Q: A glutamine sits in a loop of the target, with the starting nanobody gathered around it. The target is an Xre family antitoxin component from a Paenibacillus toxin-antitoxin system.

Target sequence: MARKRPVTAFGWEIKRRLAEMQLDQREFCEKYNIPENRLGDLITGARKATRYRQQVERILGIQYLEQQAK

Starting nanobody: QVQLVESGGGLVQAGGSLRLSCGASGTTSPIDGMGWYRQASGKQRELVASITLVGITVYADSVKGRFTISRDNAKNTVYLQMNSLKPEDTAVYYCKAILFRGYTSSAYWGQGTQVTVSS

Modelled complex:
Amino acid sequence: MARKRPVTAFGWEIKRRLAEMQLDQREFCEKYNIPENRLGDLITGARKATRYRQQVERILGIQYLEQQAK
Amino acid sequence: QVQLVESGGGLVQAGGSLRLSCGASGTTSPIDGMGWYRQASGKQRELVASITLVGITVYADSVKGRFTISRDNAKNTVYLQMNSLKPEDTAVYYCKAILFRGYTSSAYWGQGTQVTVSS
Repeated sequence: MARKRPVTAFGWEIKRRLAEMQLDQREFCEKYNIPENRLGDLITGARKATRYRQQVERILGIQYLEQQAK
Repeated sequence: QVQLVESGGGLVQAGGSLRLSCGASGTTSPIDGMGWYRQASGKQRELVASITLVGITVYADSVKGRFTISRDNAKNTVYLQMNSLKPEDTAVYYCKAILFRGYTSSAYWGQGTQVTVSS
């Protein structure tokens, strides 16, 4: 029995920026031609690297930290 | 089910004031973003003002200095104080709410309230 995946810190930032834009996830995806399941993956953290991540960050103005590989 | 109900619209003379209210029911969670939109006859619906749960506001340039958005989080209610009204403010005004539910978000719309500003 699978439990719901919690929203990541990046996922919460996406959701906050959508509220500022007054868009839900479907509306945002339609406006910017992003597949809804790919945005969902970014919000839940189901996939760490998606080709849409940079696009979403740019549209929403998110400067996301993570690159610990330095 | 979340429902939004607008009130406070009506007929007012130019230079007058109205206060719109939008109450949200069907949830105990705070609404993450709330906003007012308007649609004049023959035009696209446009954002008038919005406010987030933490108080970040946005206003259309055409209403800055005349309209003020505010919210009462305990009542899940958003208000639009409209001062110095002009005939070009005539429109149907709609409330929109953004609610986060776990890993999704949804938008909800009210049915609208008519504001008519006579010259």

With each chain numbered sequentially, how do they meet?

A: All structures and outcomes here come from computer prediction, so real binding may differ. That glutamine is the target's Q22, touched by the binder's G35, S50, K96 and I98. The binder's CDR3 also reaches the target's K15, A19, D24, Q25 and T44. Each variant is compared with the reference, the best design so far, initially the starting nanobody.

Q: What do the binder mutations S50N and I98T do?

A: Together they are predicted to be harmful. In the reference, S50 rests against the target's Q22, and I98 in CDR3 lies across Q22, L23 and D24. The variant has no reliable placement on the target. Smaller, more polar threonine may cover that loop poorly, but either mutation could be responsible.

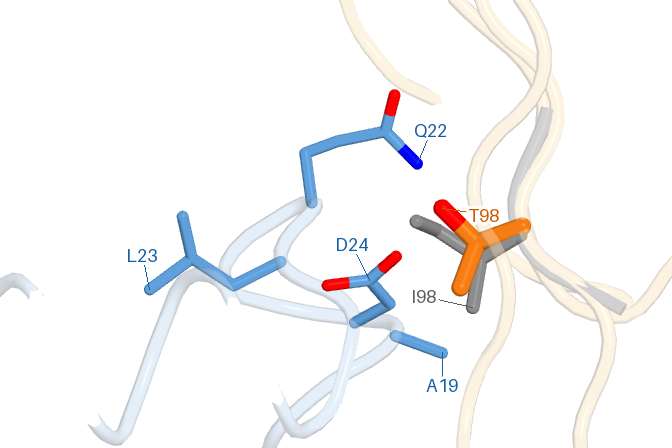
I98T is overlaid on the reference pose near Q22, L23 and D24, with the old side chain gray, the new one orange and target residues blue. These views use one predicted model apiece and draw its polar contacts as dashes; a bond that most other predictions lack is treated as absent in the text.

Q: How about I98V, Y103L and S106T, all in CDR3?

A: This set is predicted to be harmful, leaving the binding mode uncertain. Valine shortens I98, and leucine replaces the Y103 ring that lies against the target's K4, V7 and T44. S106 only grazes the target's D24. Lost packing is a plausible cause.

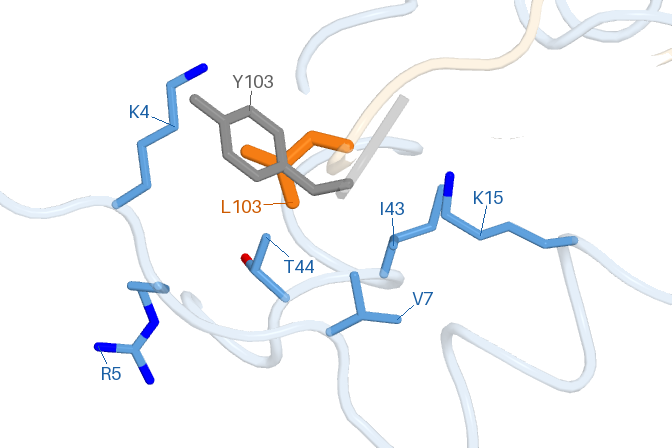
Y103L is shown with the target's K4, V7 and T44.

Q: And T104S alone?

A: It is predicted to be harmless, with no real gain, so the reference stays. T104 in CDR3 only skims the target's K15 and Q25. With serine, the backbone hydrogen-bonds to K15, while the binder's S105 loses some bonding to Q25. The changes may offset each other.

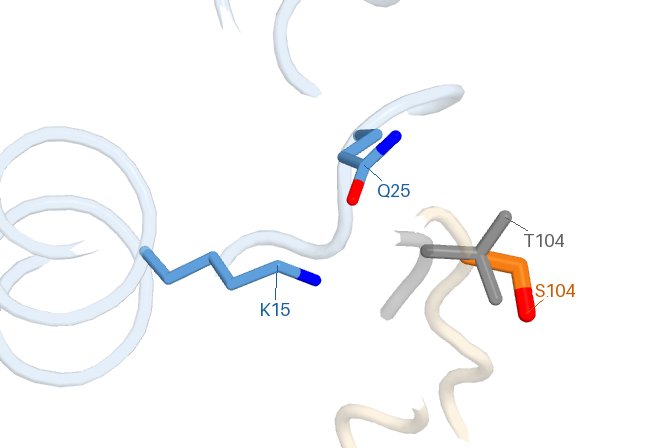
T104S appears beside the target's K15 and Q25.

Q: What happens with G33K, I56Q and S106D, one in each CDR?

A: The combination is predicted to be harmful. G33 lightly touches the target's A19 and Q22, I56 its E20, and S106 its D24. No dependable pose emerges. Lysine might crowd the space left by glycine, or aspartate might repel D24.

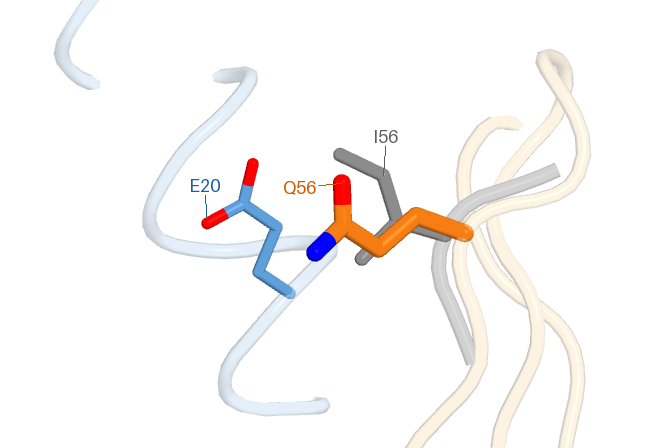
I56Q is overlaid on the reference pose beside the target's E20.

Q: Suppose the binder takes I56F, F100L and S105L.

A: That is predicted to be harmful, with no convincing complex. In the reference, F100 in CDR3 covers the target's helical K15 and A19, and S105 hydrogen-bonds to Q25. Leucine offers neither a flat ring nor a hydroxyl, which may matter, as may the added bulk of I56F near the target's E20.

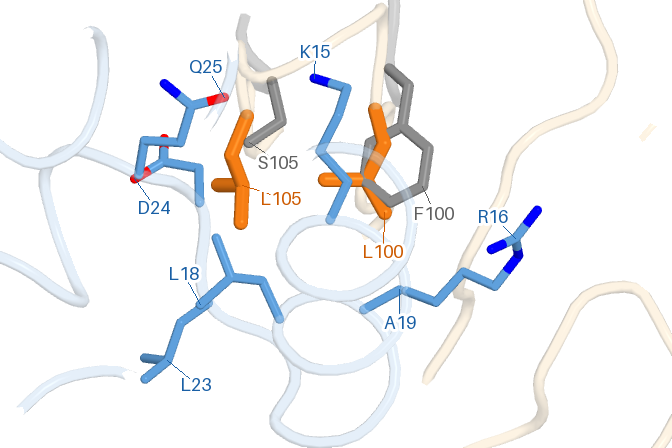
F100L and S105L are overlaid on the reference pose near the target's K15, A19 and Q25.

Q: What does M34S do in CDR1?

A: The mutation is predicted to be harmless, though it is not kept. Methionine and serine both just brush the target's Q22, and the binder's F100 slips off A19. This side chain probably contributes little to the interface directly.

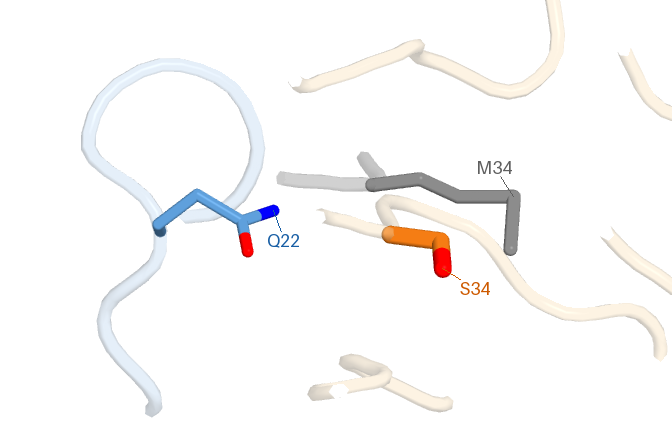
M34S is shown near the target's Q22.

Q: How do D32M, K96I and F100E fare?

A: They are predicted to be harmful as a group, and the pose becomes unclear. K96 in CDR3 forms a salt bridge with the target's E27 and a hydrogen bond to the Q22 backbone, neither possible for an isoleucine side chain. F100E trades a packing ring for a charge, while D32 in CDR1 hardly meets the target's A19. The effects cannot be separated.

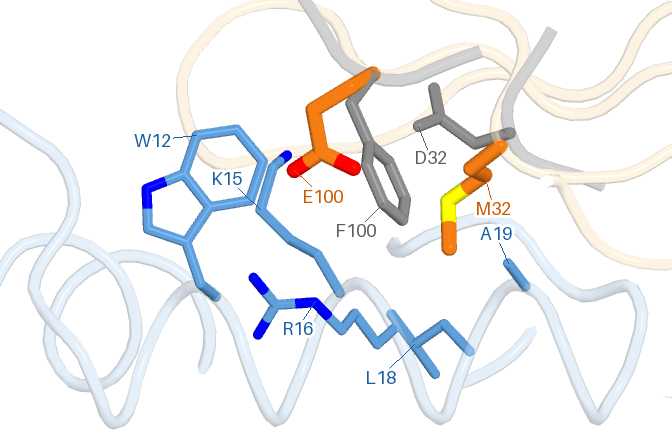
F100E and D32M are overlaid on the reference pose near the target's W12, K15 and A19.

Q: What about T52Q, G102M and S105M?

A: This trio is predicted to be harmful. T52 in CDR2 leans on the target's E20, the G102 backbone bonds to K15, and S105 bonds to Q25. The variant finds no trustworthy fit, perhaps because longer side chains obstruct these close approaches.

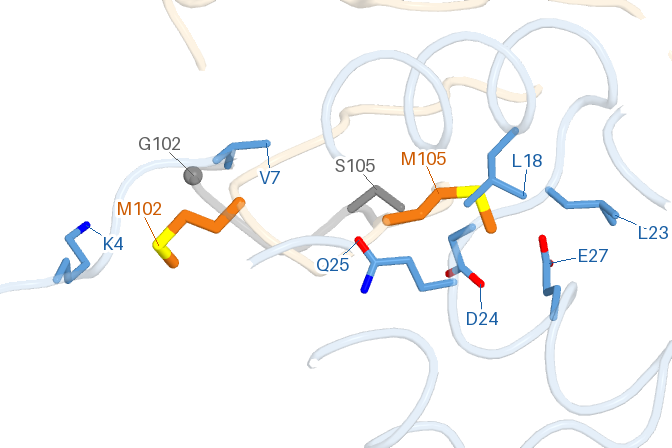
S105M and G102M are overlaid on the reference pose near the target's V7, D24 and Q25.

Q: And M34R with S106Y?

A: The pair is predicted to be harmful, with no well-defined docking. M34 and S106 make only glancing contact with the target's Q22 and D24, respectively, so lost contacts do not explain it. Arginine might disturb the nanobody's own packing, or tyrosine might be too bulky.

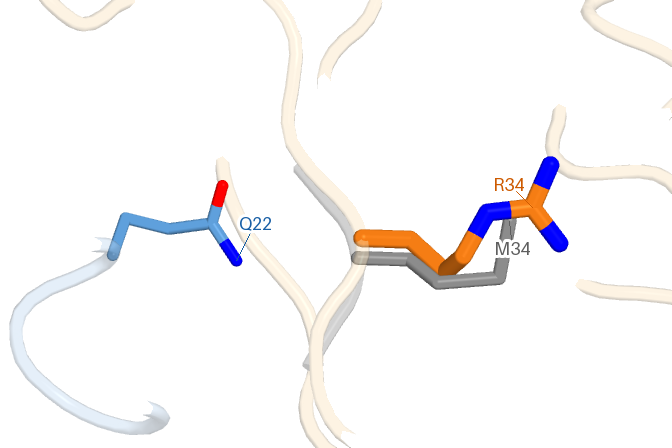
M34R is shown with the target's Q22.

Q: What comes of G35S by itself?

A: Even this small addition is predicted to be harmful. The G35 backbone in CDR1 hydrogen-bonds to the target's Q22, and with serine the complex cannot be placed reliably. Serine has the same backbone groups, so the trouble may be lack of room.

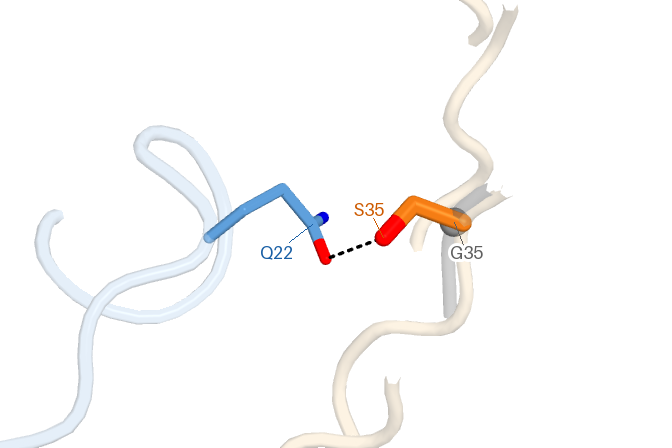
G35S appears next to the target's Q22.

Q: And G35D?

A: Aspartate is also predicted to be harmful, again without a credible pose. It brings bulk and charge to the spot where the target's Q22 meets the binder's backbone. Since uncharged serine suffers too, crowding or a need for glycine's flexibility is the simpler inference.

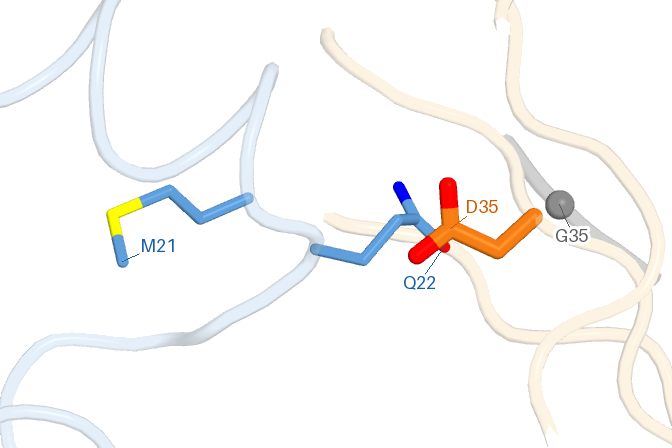
G35D is overlaid on the reference pose near the target's M21 and Q22.

Q: What if CDR3 takes K96E and F100D?

A: These are predicted to be harmless, leaving the reference in place, but the binder adopts a different pose. E96 gives up the target's Q22 and E27 and lies against R16 and E20, close to the like charge of E20. D100 forms a salt bridge with the target's K15, where phenylalanine packed. This says little about tolerance for acids in the original pose.

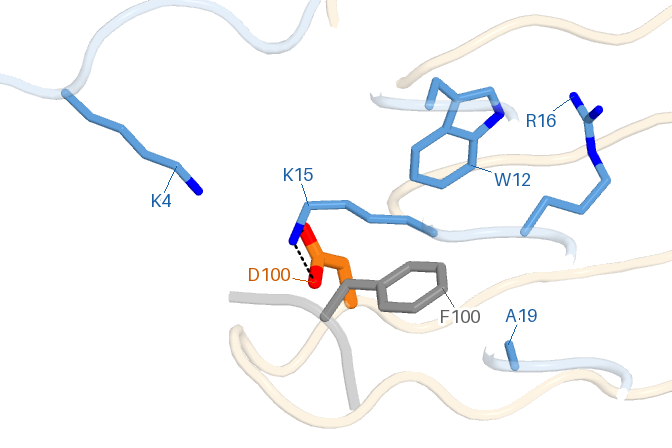
F100D is shown with the target's W12, K15, R16 and A19.

Q: How do G35K, G102F and Y103N turn out?

A: Jointly they are predicted to be harmful, and no clear arrangement results. G35K fills the apparently tight spot by the target's Q22, which may be enough. However, G102F also adds bulk near the target's K15, and Y103N removes the ring from V7 and T44.

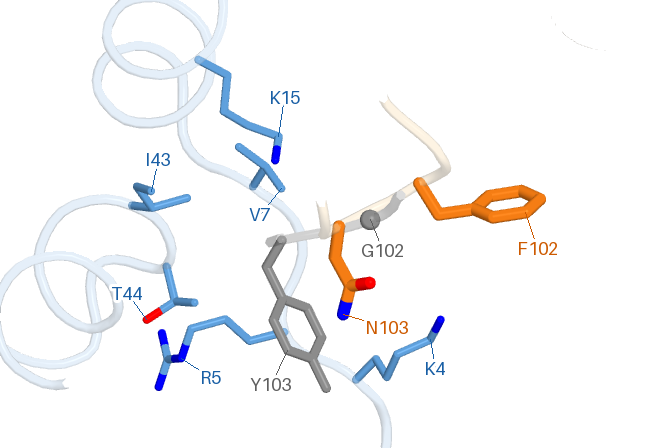
Y103N and G102F are overlaid on the reference pose near the target's V7, K15 and T44.

Q: What does G33S do in CDR1?

A: It is predicted to be helpful by a large margin and becomes the reference. Glycine scarcely reached the target's A19 and Q22. Serine packs against A19, hydrogen-bonds to its backbone, and bonds to Q22 through both side chain and backbone. The binder's framework Y37 also gains a bond to Q22, and I56 settles against E20, though S105 loses some bonding to Q25. A small hydroxyl seems to fill the gap and satisfy the polar groups lining it.

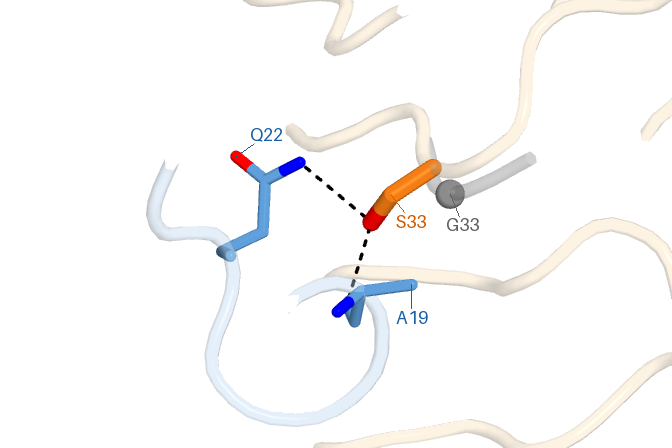
G33S is shown with the target's A19 and Q22.

Q: With S33 in place, what about Y103R and T104D?

A: The pair is predicted to be helpful, and both carry forward. In the reference, Y103 touches the target's T44 and bonds through its backbone to Q25. Arginine keeps these contacts, adds a salt bridge with the target's D41, and bonds to the backbones of N37 and G40. Position 104 still only skims the target's K15 and Q25. The contacts point to arginine's reach and charge, though neither mutation is tried alone.

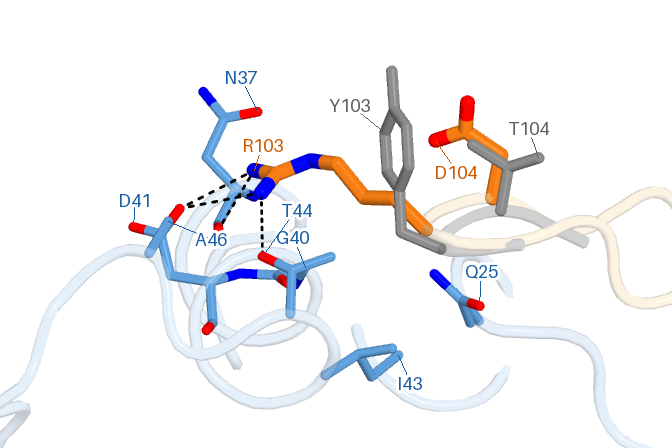
Y103R and T104D are shown with the target's Q25, N37, G40, D41 and T44.

Q: What follows from L53R, D104T and S105D?

A: Together they are predicted to be helpful, giving a new reference. Position 53 in CDR2 makes no lasting target contact before or after. The restored T104 bonds through its backbone to the target's K15. D105 keeps serine's contacts with Q25 and adds packing on D24, despite their like charges. The binder's F100 shifts from the target's L18 to W12, and A107 loses its backbone bond to D24. These mixed changes do not clearly explain the gain.

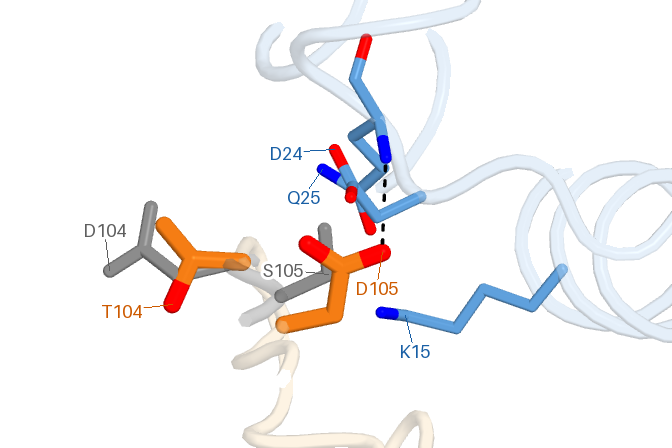
S105D and D104T appear with the target's K15, D24 and Q25.

Q: What does D32M do alone on this reference?

A: It is predicted to be harmful. Aspartate hardly touched the target's A19, whereas methionine packs on W12 and K15. But the binder's F100 loses K15 and A19, and T52 loses A19. Methionine may displace the ring, a cost that new bonds from the binder's D105 and A107 apparently do not repay.

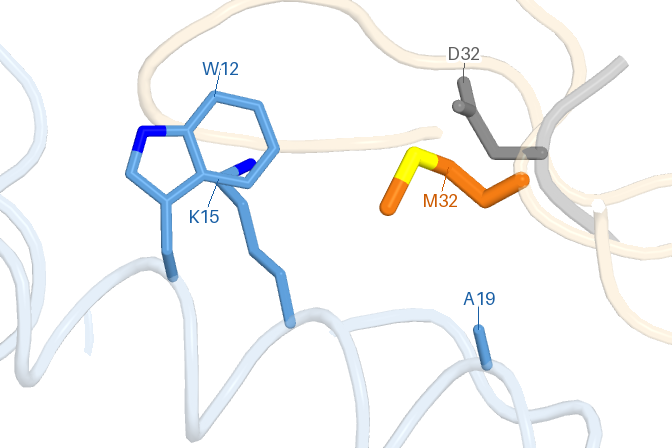
D32M is shown with the target's W12, K15 and A19.

Q: And I56L, G102W and A107S?

A: The variant is predicted to be harmful despite added contacts. L56 packs on the target's E20 as isoleucine did. W102 keeps the backbone bond to K15 and reaches the target's K4, R5 and T44, while S107 adds a hydrogen bond to D24 where alanine packed. The contacts do not account for the decline, although tryptophan could strain CDR3.

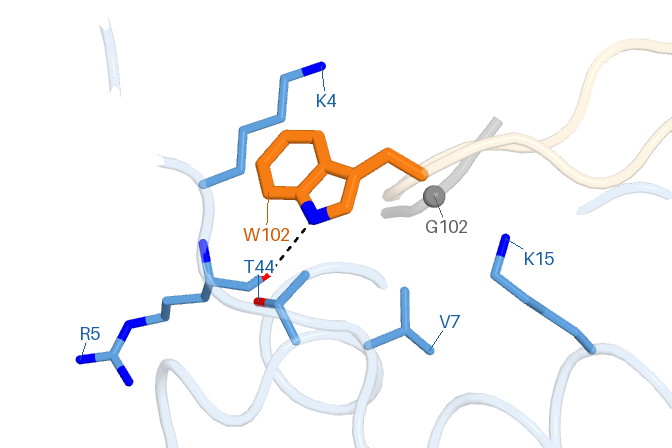
G102W is shown with the target's K4, R5, K15 and T44.

Q: Which design comes out best overall?

A: The one carrying G33S, L53R, Y103R and S105D, with T104 restored. It is predicted to be far better than the start, and its interface is modelled with confidence.

Final nanobody: QVQLVESGGGLVQAGGSLRLSCGASGTTSPIDSMGWYRQASGKQRELVASITRVGITVYADSVKGRFTISRDNAKNTVYLQMNSLKPEDTAVYYCKAILFRGRTDSAYWGQGTQVTVSS

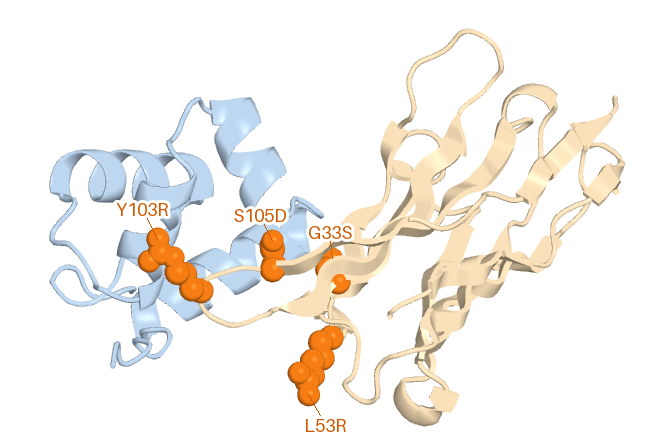
The whole final complex shows the target in pale blue and the binder in pale orange, with side chains that differ from the start as orange spheres.

Q: What does this target want from a binder?

A: The predictions favor a snug polar pocket for the target's Q22: a small hydroxyl at binder position 33, glycine at 35, and Y37, S50 and K96 around it. K96 also pairs with the target's D24 and E27, while hydrophobic I98 covers the loop from Q22 to D24.

Along the target's helix from W12 to E20, the favored design uses aromatic F100, packing from T52 and I56, and backbone bonds from G102 and T104. A long, positive side chain at binder position 103 reaches the target's D41, and a short polar one at 105 sits against Q25. Support for most of these comes from contacts and combined mutations, so it is less direct than for positions 33 and 35.

The predictions argue against adding a side chain at binder position 35 or placing methionine at 32. More tentatively, they disfavor bulk at 102 and 105, and extra contacts that come at the expense of existing packing.